A tyrosine on one helix of the target, a Clp R domain-containing protein from Moraxellaceae, is the landmark of this site: its ring offers a broad surface for packing, and its hydroxyl can form hydrogen bonds. The binder is an antibody Fv, with VH and VL each numbered sequentially. All structures and binding outcomes here are computational predictions, and none has been measured.

Target: MLSRHLEVSLRLAMTLARQKSHEYLTVEHLLLALLENTHAANTLTACNANISALRTELEAYINKHTPTVDADTDQSPQPTQSFDRILQRAIFHVQSIGGGRLVEGSDILVSMFSEHDTYAVYLLKNKVLAVLS

Starting design: VH: DVQLQESGPSLVKPSQTLSLTCSVTGDSLTFLPWSWIRKFPGNRLEYMGYVDHRGRTFYNPSLKSRISITRDTSKNQYYLDLNSVTTEDTATYYCANDQGDYWGQGTLVTVSA VL: DIVLTQSPATLSVTPGNSVSLSCRASQSVGKNLHWYQQKSHESPRLLIKFANQLESGIPSRFSGSGSGTDFTLSINSVETEDFGMYFCQQDYTQLDTFGGGTKLEIK

In silico complex, binder last:
Amino acid sequence: MLSRHLEVSLRLAMTLARQKSHEYLTVEHLLLALLENTHAANTLTACNANISALRTELEAYINKHTPTVDADTDQSPQPTQSFDRILQRAIFHVQSIGGGRLVEGSDILVSMFSEHDTYAVYLLKNKVLAVLS
Amino acid sequence: DVQLQESGPSLVKPSQTLSLTCSVTGDSLTFLPWSWIRKFPGNRLEYMGYVDHRGRTFYNPSLKSRISITRDTSKNQYYLDLNSVTTEDTATYYCANDQGDYWGQGTLVTVSA
Amino acid sequence: DIVLTQSPATLSVTPGNSVSLSCRASQSVGKNLHWYQQKSHESPRLLIKFANQLESGIPSRFSGSGSGTDFTLSINSVETEDFGMYFCQQDYTQLDTFGGGTKLEIK
């Protein structure tokens, strides 16, 4: 269902959130983790994205704006509704194609664009396409 | 294309509440945190705080007892209320997204008797 | 609070010459240091993000460098339109802070 590389990316997103004691696992954590995924990174580079600049912007936003929990809690970061919708939409899309194809990081990126009201998508639309002005 | 416009009174009396509105037009951008910044006479800039897309706020501790930042997503508007003003609150007030990409033109508010 | 100290307070320059503006943070802000220009009667304008990333539409004569506590904005071959105030800003913490500014004026 999910490719091995995508599973690694999802675990990385969770690790990033846990290391900072973040209350939520957000779309921004997901995009940050996908910058290390070959299929997702190649897609972004083909769209003229500056991966280094994206990483810096995402890290700054996540660090400043993601709520944290007290250090003595055992609770894992909770996926946001947007995070869950992205995954389910990508899975359903790939399943509808058939043929046993696995969900890749690029499928997650495509699904992510339907979450119009996220900083991740704002950054992709405005910083990826900013040079075209 | 995104445009920000501050509006509100230009003169406020001491002890009153300063109330400003930031109107955002063009793209909605309701998912961005929005902040208020003020510039005092003498060119000192002070960050006042932000409200995020879920209505969560952060306030400069120096203002925490007097400040309220709120939003109305349906109107794409952001509000600043500063209670119990003094002449030291005379400044040009700006709204901006918290990342600094978009700024309003600023509005001068004078606090005097 | 992280205090940003800008120097010099005023910098007089003849157009065509190059200048460097300094911003020092009271503790490390990593690369979370940004530069703004503000001309008379205008809003601040973002020039440089994250110490060295030139914003779209900003002339290439502007550049930034540094990390941690010491940061520099450089303007190569100053033009008359560059005169005004320059501020550094950190957003490493939730409480953003600004430097006191450097006024760039014609010599």

That tyrosine is target Y122. At the start, VH L29, F31, L32 and Y102 surround it, and VH D101 hydrogen-bonds to it. VH P33 rests against target Y61 and H65, VH D98 and VL D96 form salt bridges with target K64, and VL K49 pairs with target E57. Each variant is built on the best design so far, the incumbent, and compared with it.

## Variant 1: VH 32 and VL 49

Changing L to I at VH position 32 and K to Y at VL position 49 ranks far worse than the start. In the incumbent, VH L32 of CDR-H1 lies against target Y119 and Y122, while the framework residue VL K49 pairs with target E57. The variant has no reliably predicted binding arrangement. Isoleucine's branch near the backbone may fit poorly, and tyrosine cannot keep the salt bridge, but the two effects cannot be separated.

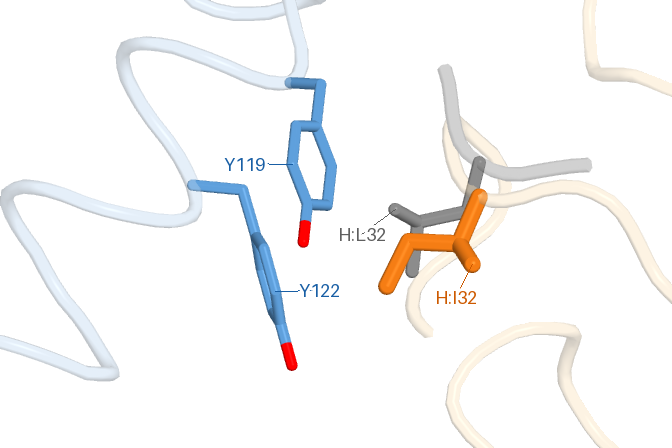
L to I at VH position 32, with the old side chain gray, the new one orange, and target Y119 and Y122 blue. Here and below, any dashes link polar atoms that lie close in one sampled model; the text goes by what most predictions agree on, which may be fewer bonds.

## Variant 2: VH 31 and VL 53

With F to Q at VH position 31 and Q to R at VL position 53, the design scores above the incumbent, and both changes carry forward. VH F31 lay against target D117, T118 and Y122. The glutamine keeps the Y122 contact, hydrogen-bonds to the backbone of target H116, and makes a backbone-to-backbone bond with target Y119. In CDR-L2, VL R53 settles against target A53, which its predecessor only grazed.

Elsewhere, VH T30 and Y50 gain hydrogen bonds to target D117 and H65, respectively, while VH D98 loses its salt bridge and VH D101 its hydrogen bond. A polar side chain plausibly suits the exposed backbone of the target loop, though either change could account for the gain.

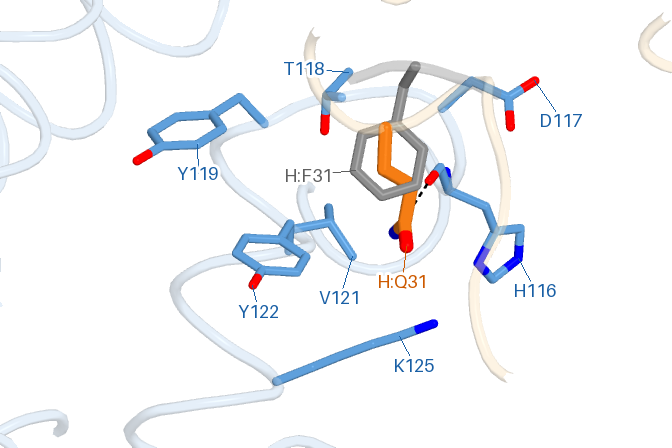
F to Q at VH position 31, beside target H116, D117, T118, Y119 and Y122.

## Variant 3: VH 99

Q to F at VH position 99 is predicted to weaken binding. This CDR-H3 glutamine hydrogen-bonds to target E57 and Y119 and touches Y122. Phenylalanine instead packs against target Y61 and Y119. VH D98 regains its salt bridge, but VH Q31 loses its backbone bond to target Y119. The new ring apparently does not repay the polar contacts it displaces.

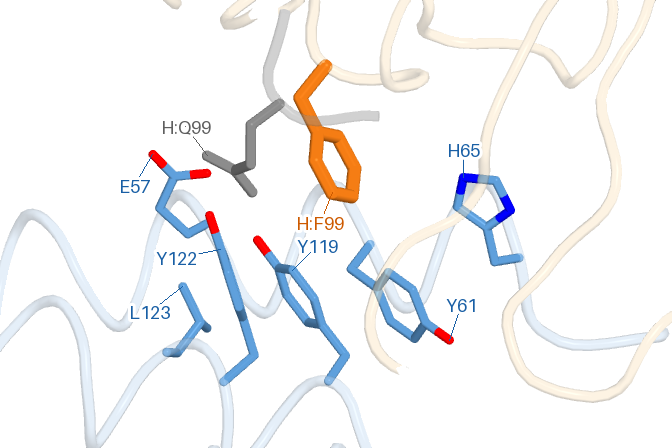
Q to F at VH position 99, among target E57, Y61, Y119 and Y122.

## Variant 4: VH 30 and VH 98

T to V at VH position 30, together with D to L at VH position 98, scores far below the incumbent. VH T30 hydrogen-bonds to target D117, and VH D98 to target H65. Neither hydrocarbon side chain can make such a bond, which is a plausible cause, but the variant's placement is too uncertain to show new contacts.

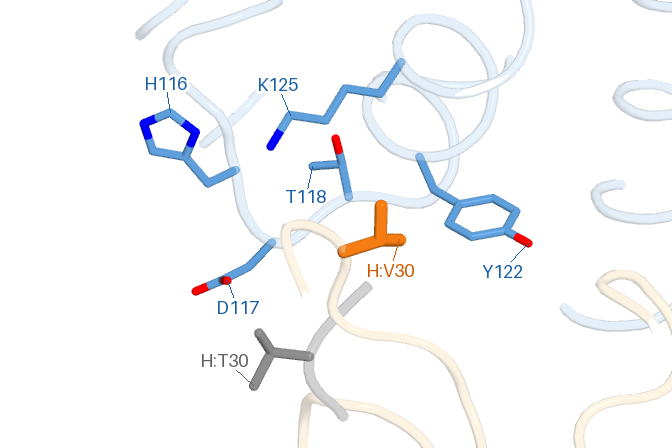
T to V at VH position 30, with the variant laid onto the earlier design's pose near target H116, D117 and T118.

## Variant 5: VH 97 and VL 91

The pairing of N to Y at VH position 97 with D to N at VL position 91 ranks worse. VH Y97 packs against target Y122, which the asparagine only brushed, and VL 91 stays at the fringe of target K64. Meanwhile, VH Q31 loses its bonds to the backbone of target H116 and Y119. Extra bulk in CDR-H3 may therefore disturb the neighboring CDR-H1.

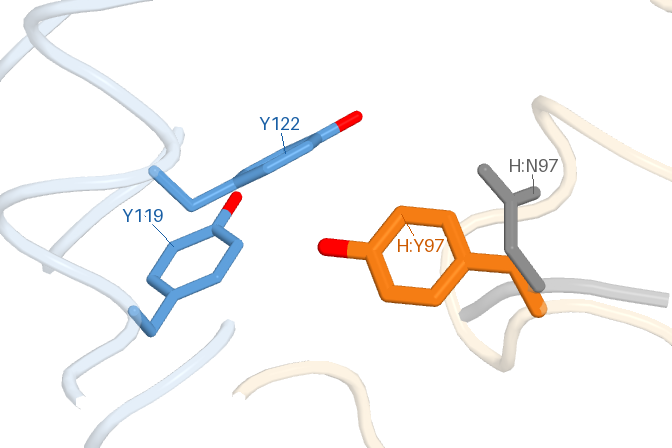
N to Y at VH position 97, next to target Y119 and Y122.

## Variant 6: VH 98 and VL 53

D to E at VH position 98 and R to S at VL position 53 are together predicted to be very harmful. In the incumbent, VH D98 hydrogen-bonds to target H65 and VL R53 leans on target A53. No trustworthy complex emerges for the variant. Glutamate keeps the charge but may reach too far, while serine may fall short of the target helix.

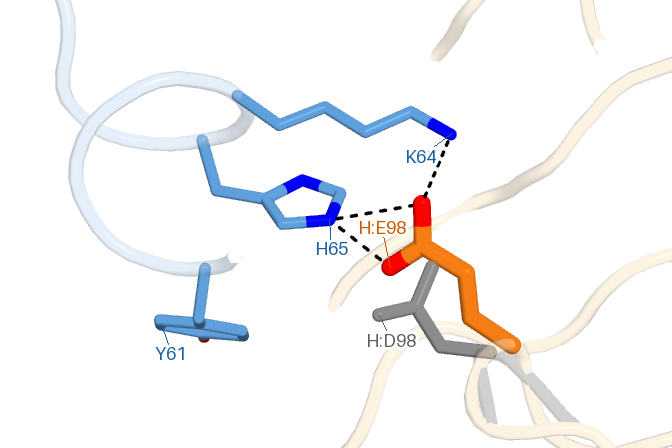
D to E at VH position 98, with target Y61, K64 and H65.

## Variant 7: VH 30

T to R at VH position 30 ranks far better and gives a new incumbent. Threonine's hydrogen bond to target D117 becomes a salt bridge, with packing retained. VH D98 also recovers its salt bridge to target K64, and VH Y102 gains a hydrogen bond to target Y122, although VH Q99 loses its hydrogen bonds and VH Q31 its backbone bond to target Y119. Because the change stands alone, the gain belongs to it. The likely reason is that a long, positive side chain complements the acidic target loop.

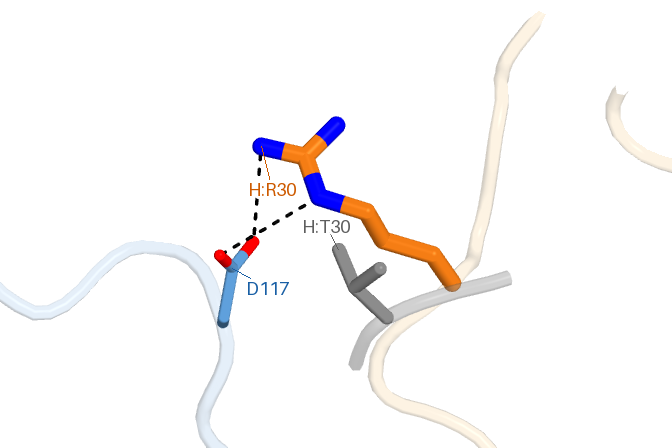
T to R at VH position 30, beside target D117.

## Variant 8: VL 91

A change of D to S at VL position 91 scores below the incumbent. Both residues at this CDR-L3 position make only glancing contact with target K64, so the contacts do not explain the drop.

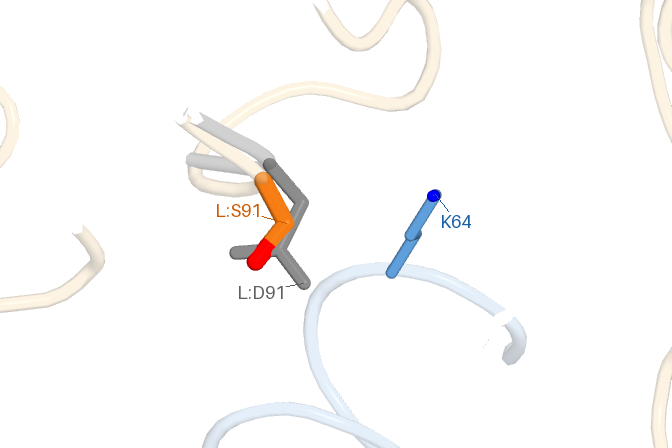
D to S at VL position 91, near target K64.

## Variant 9: VL 91 again

D to N at VL position 91 is predicted to be harmless, ranking about level, and the incumbent stays. Asparagine also just skims target K64, while VH Y50 and Y102 add packing against target K64 and Y122, respectively. Since asparagine is tolerated and serine is not, shape may matter more than charge here. The result also points to VH Y97 as the liability in variant 5, although that background differed.

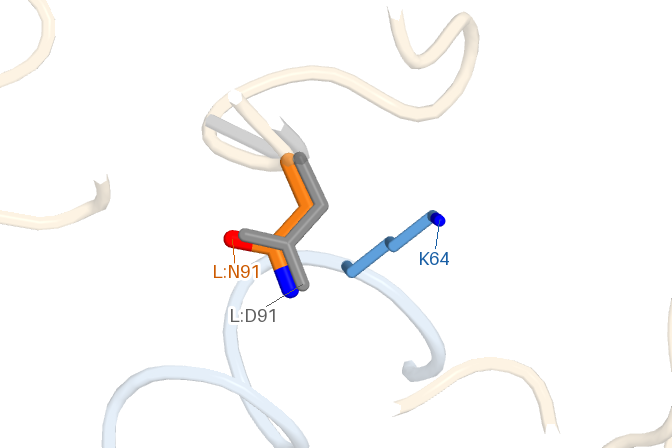
D to N at VL position 91, near target K64.

## Variant 10: VH 30 and VH 102

Combining R to E at VH position 30 with Y to V at VH position 102 is predicted to weaken binding greatly. VH E30 loses the salt bridge and scarcely reaches target D117, as expected for two negative charges. VH V102 loses the hydrogen bond to target Y122 and finds no consistent contact. Both losses probably matter, in unknown proportions.

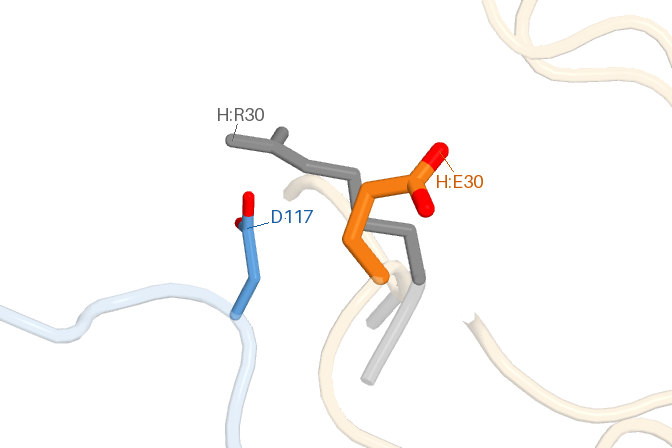
R to E at VH position 30, beside target D117.

## Variant 11: VH 53 and VH 56

In CDR-H2, H to Y at VH position 53 and R to V at VH position 56 rank far worse. The histidine sat loosely near target Y61 and D117, whereas tyrosine presses against D117 and T118. Valine keeps arginine's contact with target P67. VH R54 gains a bond to the backbone of target H65, but VH Y102 loses its bond to target Y122. These contacts do not readily explain so large a drop.

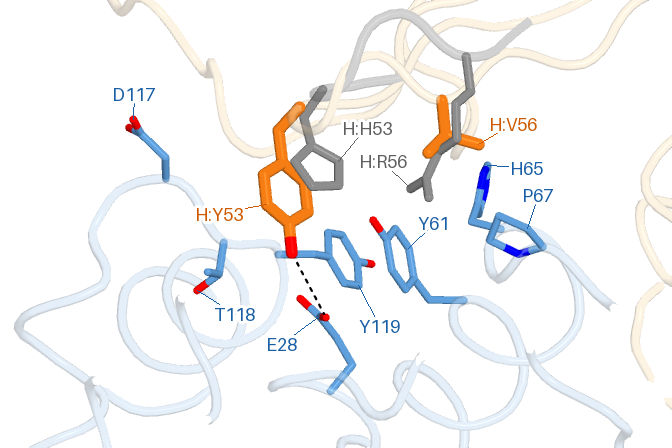
H to Y at VH position 53 and R to V at VH position 56, with target Y61, H65, P67, D117 and T118.

## Variant 12: VH 33 and VL 32

The variant with P to G at VH position 33 and N to Y at VL position 32 scores far below the incumbent. VH P33 nestles against target Y61 and H65, while VL N32 in CDR-L1 hardly meets target A60. The new complex cannot be modelled with confidence. Glycine removes proline's packing surface and rigidity, and tyrosine might crowd the target helix, so either could be responsible.

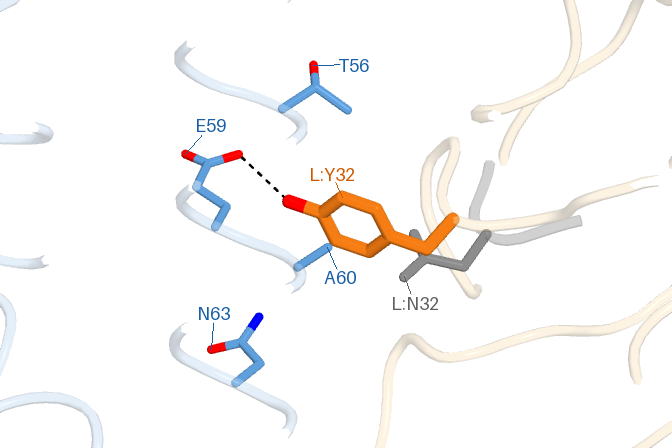
N to Y at VL position 32, near target T56, E59, A60 and N63.

## Variant 13: VH 29 and VH 101

L to F at VH position 29 with D to E at VH position 101 is predicted to strengthen binding, and both changes are kept. In the incumbent, VH D101 only grazes target Y122. The longer glutamate hydrogen-bonds to it and forms a salt bridge with target K127, despite approaching the like-charged target E57.

VH F29 gives up leucine's contact with target Y122, while VH S28 and Y102 now pack there. VL R53 trades a salt bridge it had formed with target E57 for packing on A53, and no longer sits near the positive K127. Glutamate's reach is the most visible explanation, but neither change is tested alone.

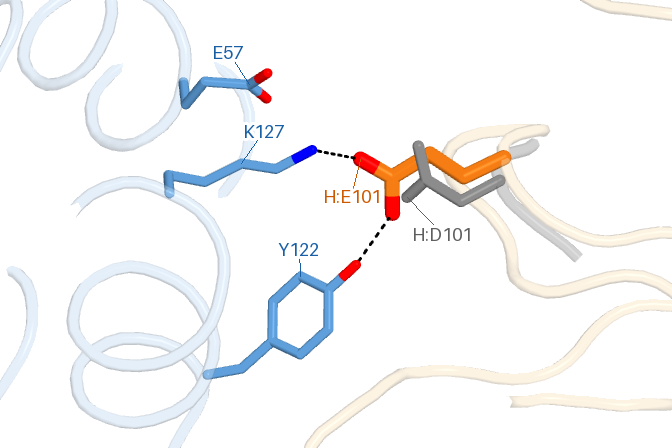
D to E at VH position 101, among target E57, Y122 and K127.

## Variant 14: VH 56 and VL 96

R to W at VH position 56 plus D to T at VL position 96 ranks worse. Tryptophan keeps the contact with target P67 and extends to target Y24, and VH Y50 and H53 gain bonds to the target backbone. At VL 96, however, the salt bridge to target K64 becomes a hydrogen bond. The lost charge pairing may outweigh these additions, though removing VH R56 could also be costly.

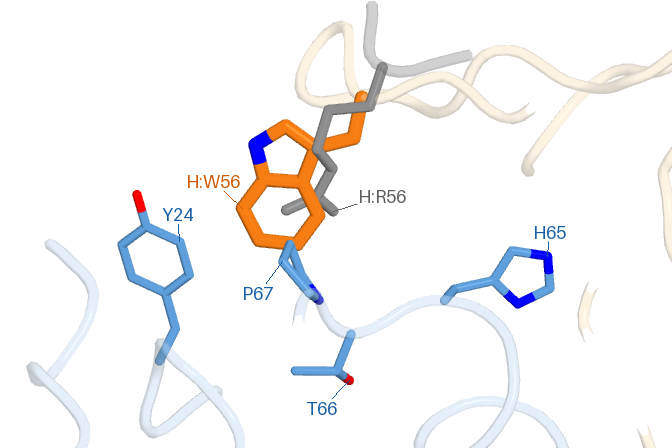
R to W at VH position 56, with target Y24, H65, T66 and P67.

## What this target wants

Variant 13 is the best design overall and ranks far better than the start, with a confidently predicted interface. It carries VH F29, R30, Q31 and E101, along with VL R53.

Final design: VH: DVQLQESGPSLVKPSQTLSLTCSVTGDSFRQLPWSWIRKFPGNRLEYMGYVDHRGRTFYNPSLKSRISITRDTSKNQYYLDLNSVTTEDTATYYCANDQGEYWGQGTLVTVSA VL: DIVLTQSPATLSVTPGNSVSLSCRASQSVGKNLHWYQQKSHESPRLLIKFANRLESGIPSRFSGSGSGTDFTLSINSVETEDFGMYFCQQDYTQLDTFGGGTKLEIK

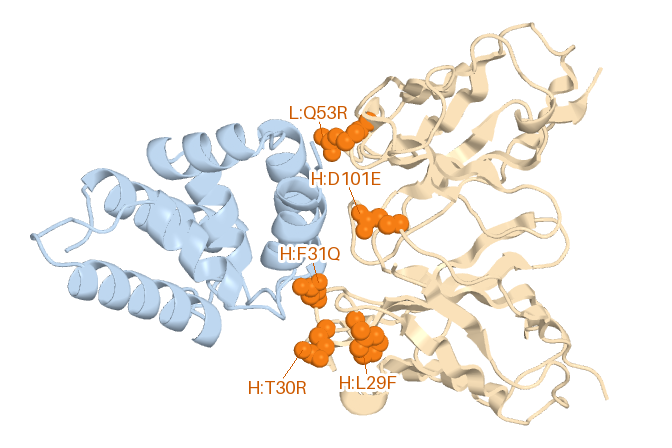
The whole final complex, with the target pale blue, the binder pale orange, and side chains that differ from the start shown as orange spheres.

The predictions favor packing around the target's aromatic residues, bordered by matched charges. The clearest preference is arginine at VH 30, facing target D117. The best design also places aspartates at VH 98 and VL 96 against target K64, glutamate at VH 101 against target K127 and Y122, and lysine at VL 49 against target E57. A polar glutamine at VH 31 meets the backbone of target H116. For packing, VH L32 and Y102 lie against target Y122, VH P33 and Y50 against target H65, and VL F50 along target T56, E57 and A60.

The predictions disfavor phenylalanine at VH 99 and serine at VL 91. With less certainty, because the changes come in pairs, they also argue against removing or reversing the paired charges, lengthening VH D98, altering VH L32 or P33, and adding large rings at VH 53, 56 or 97.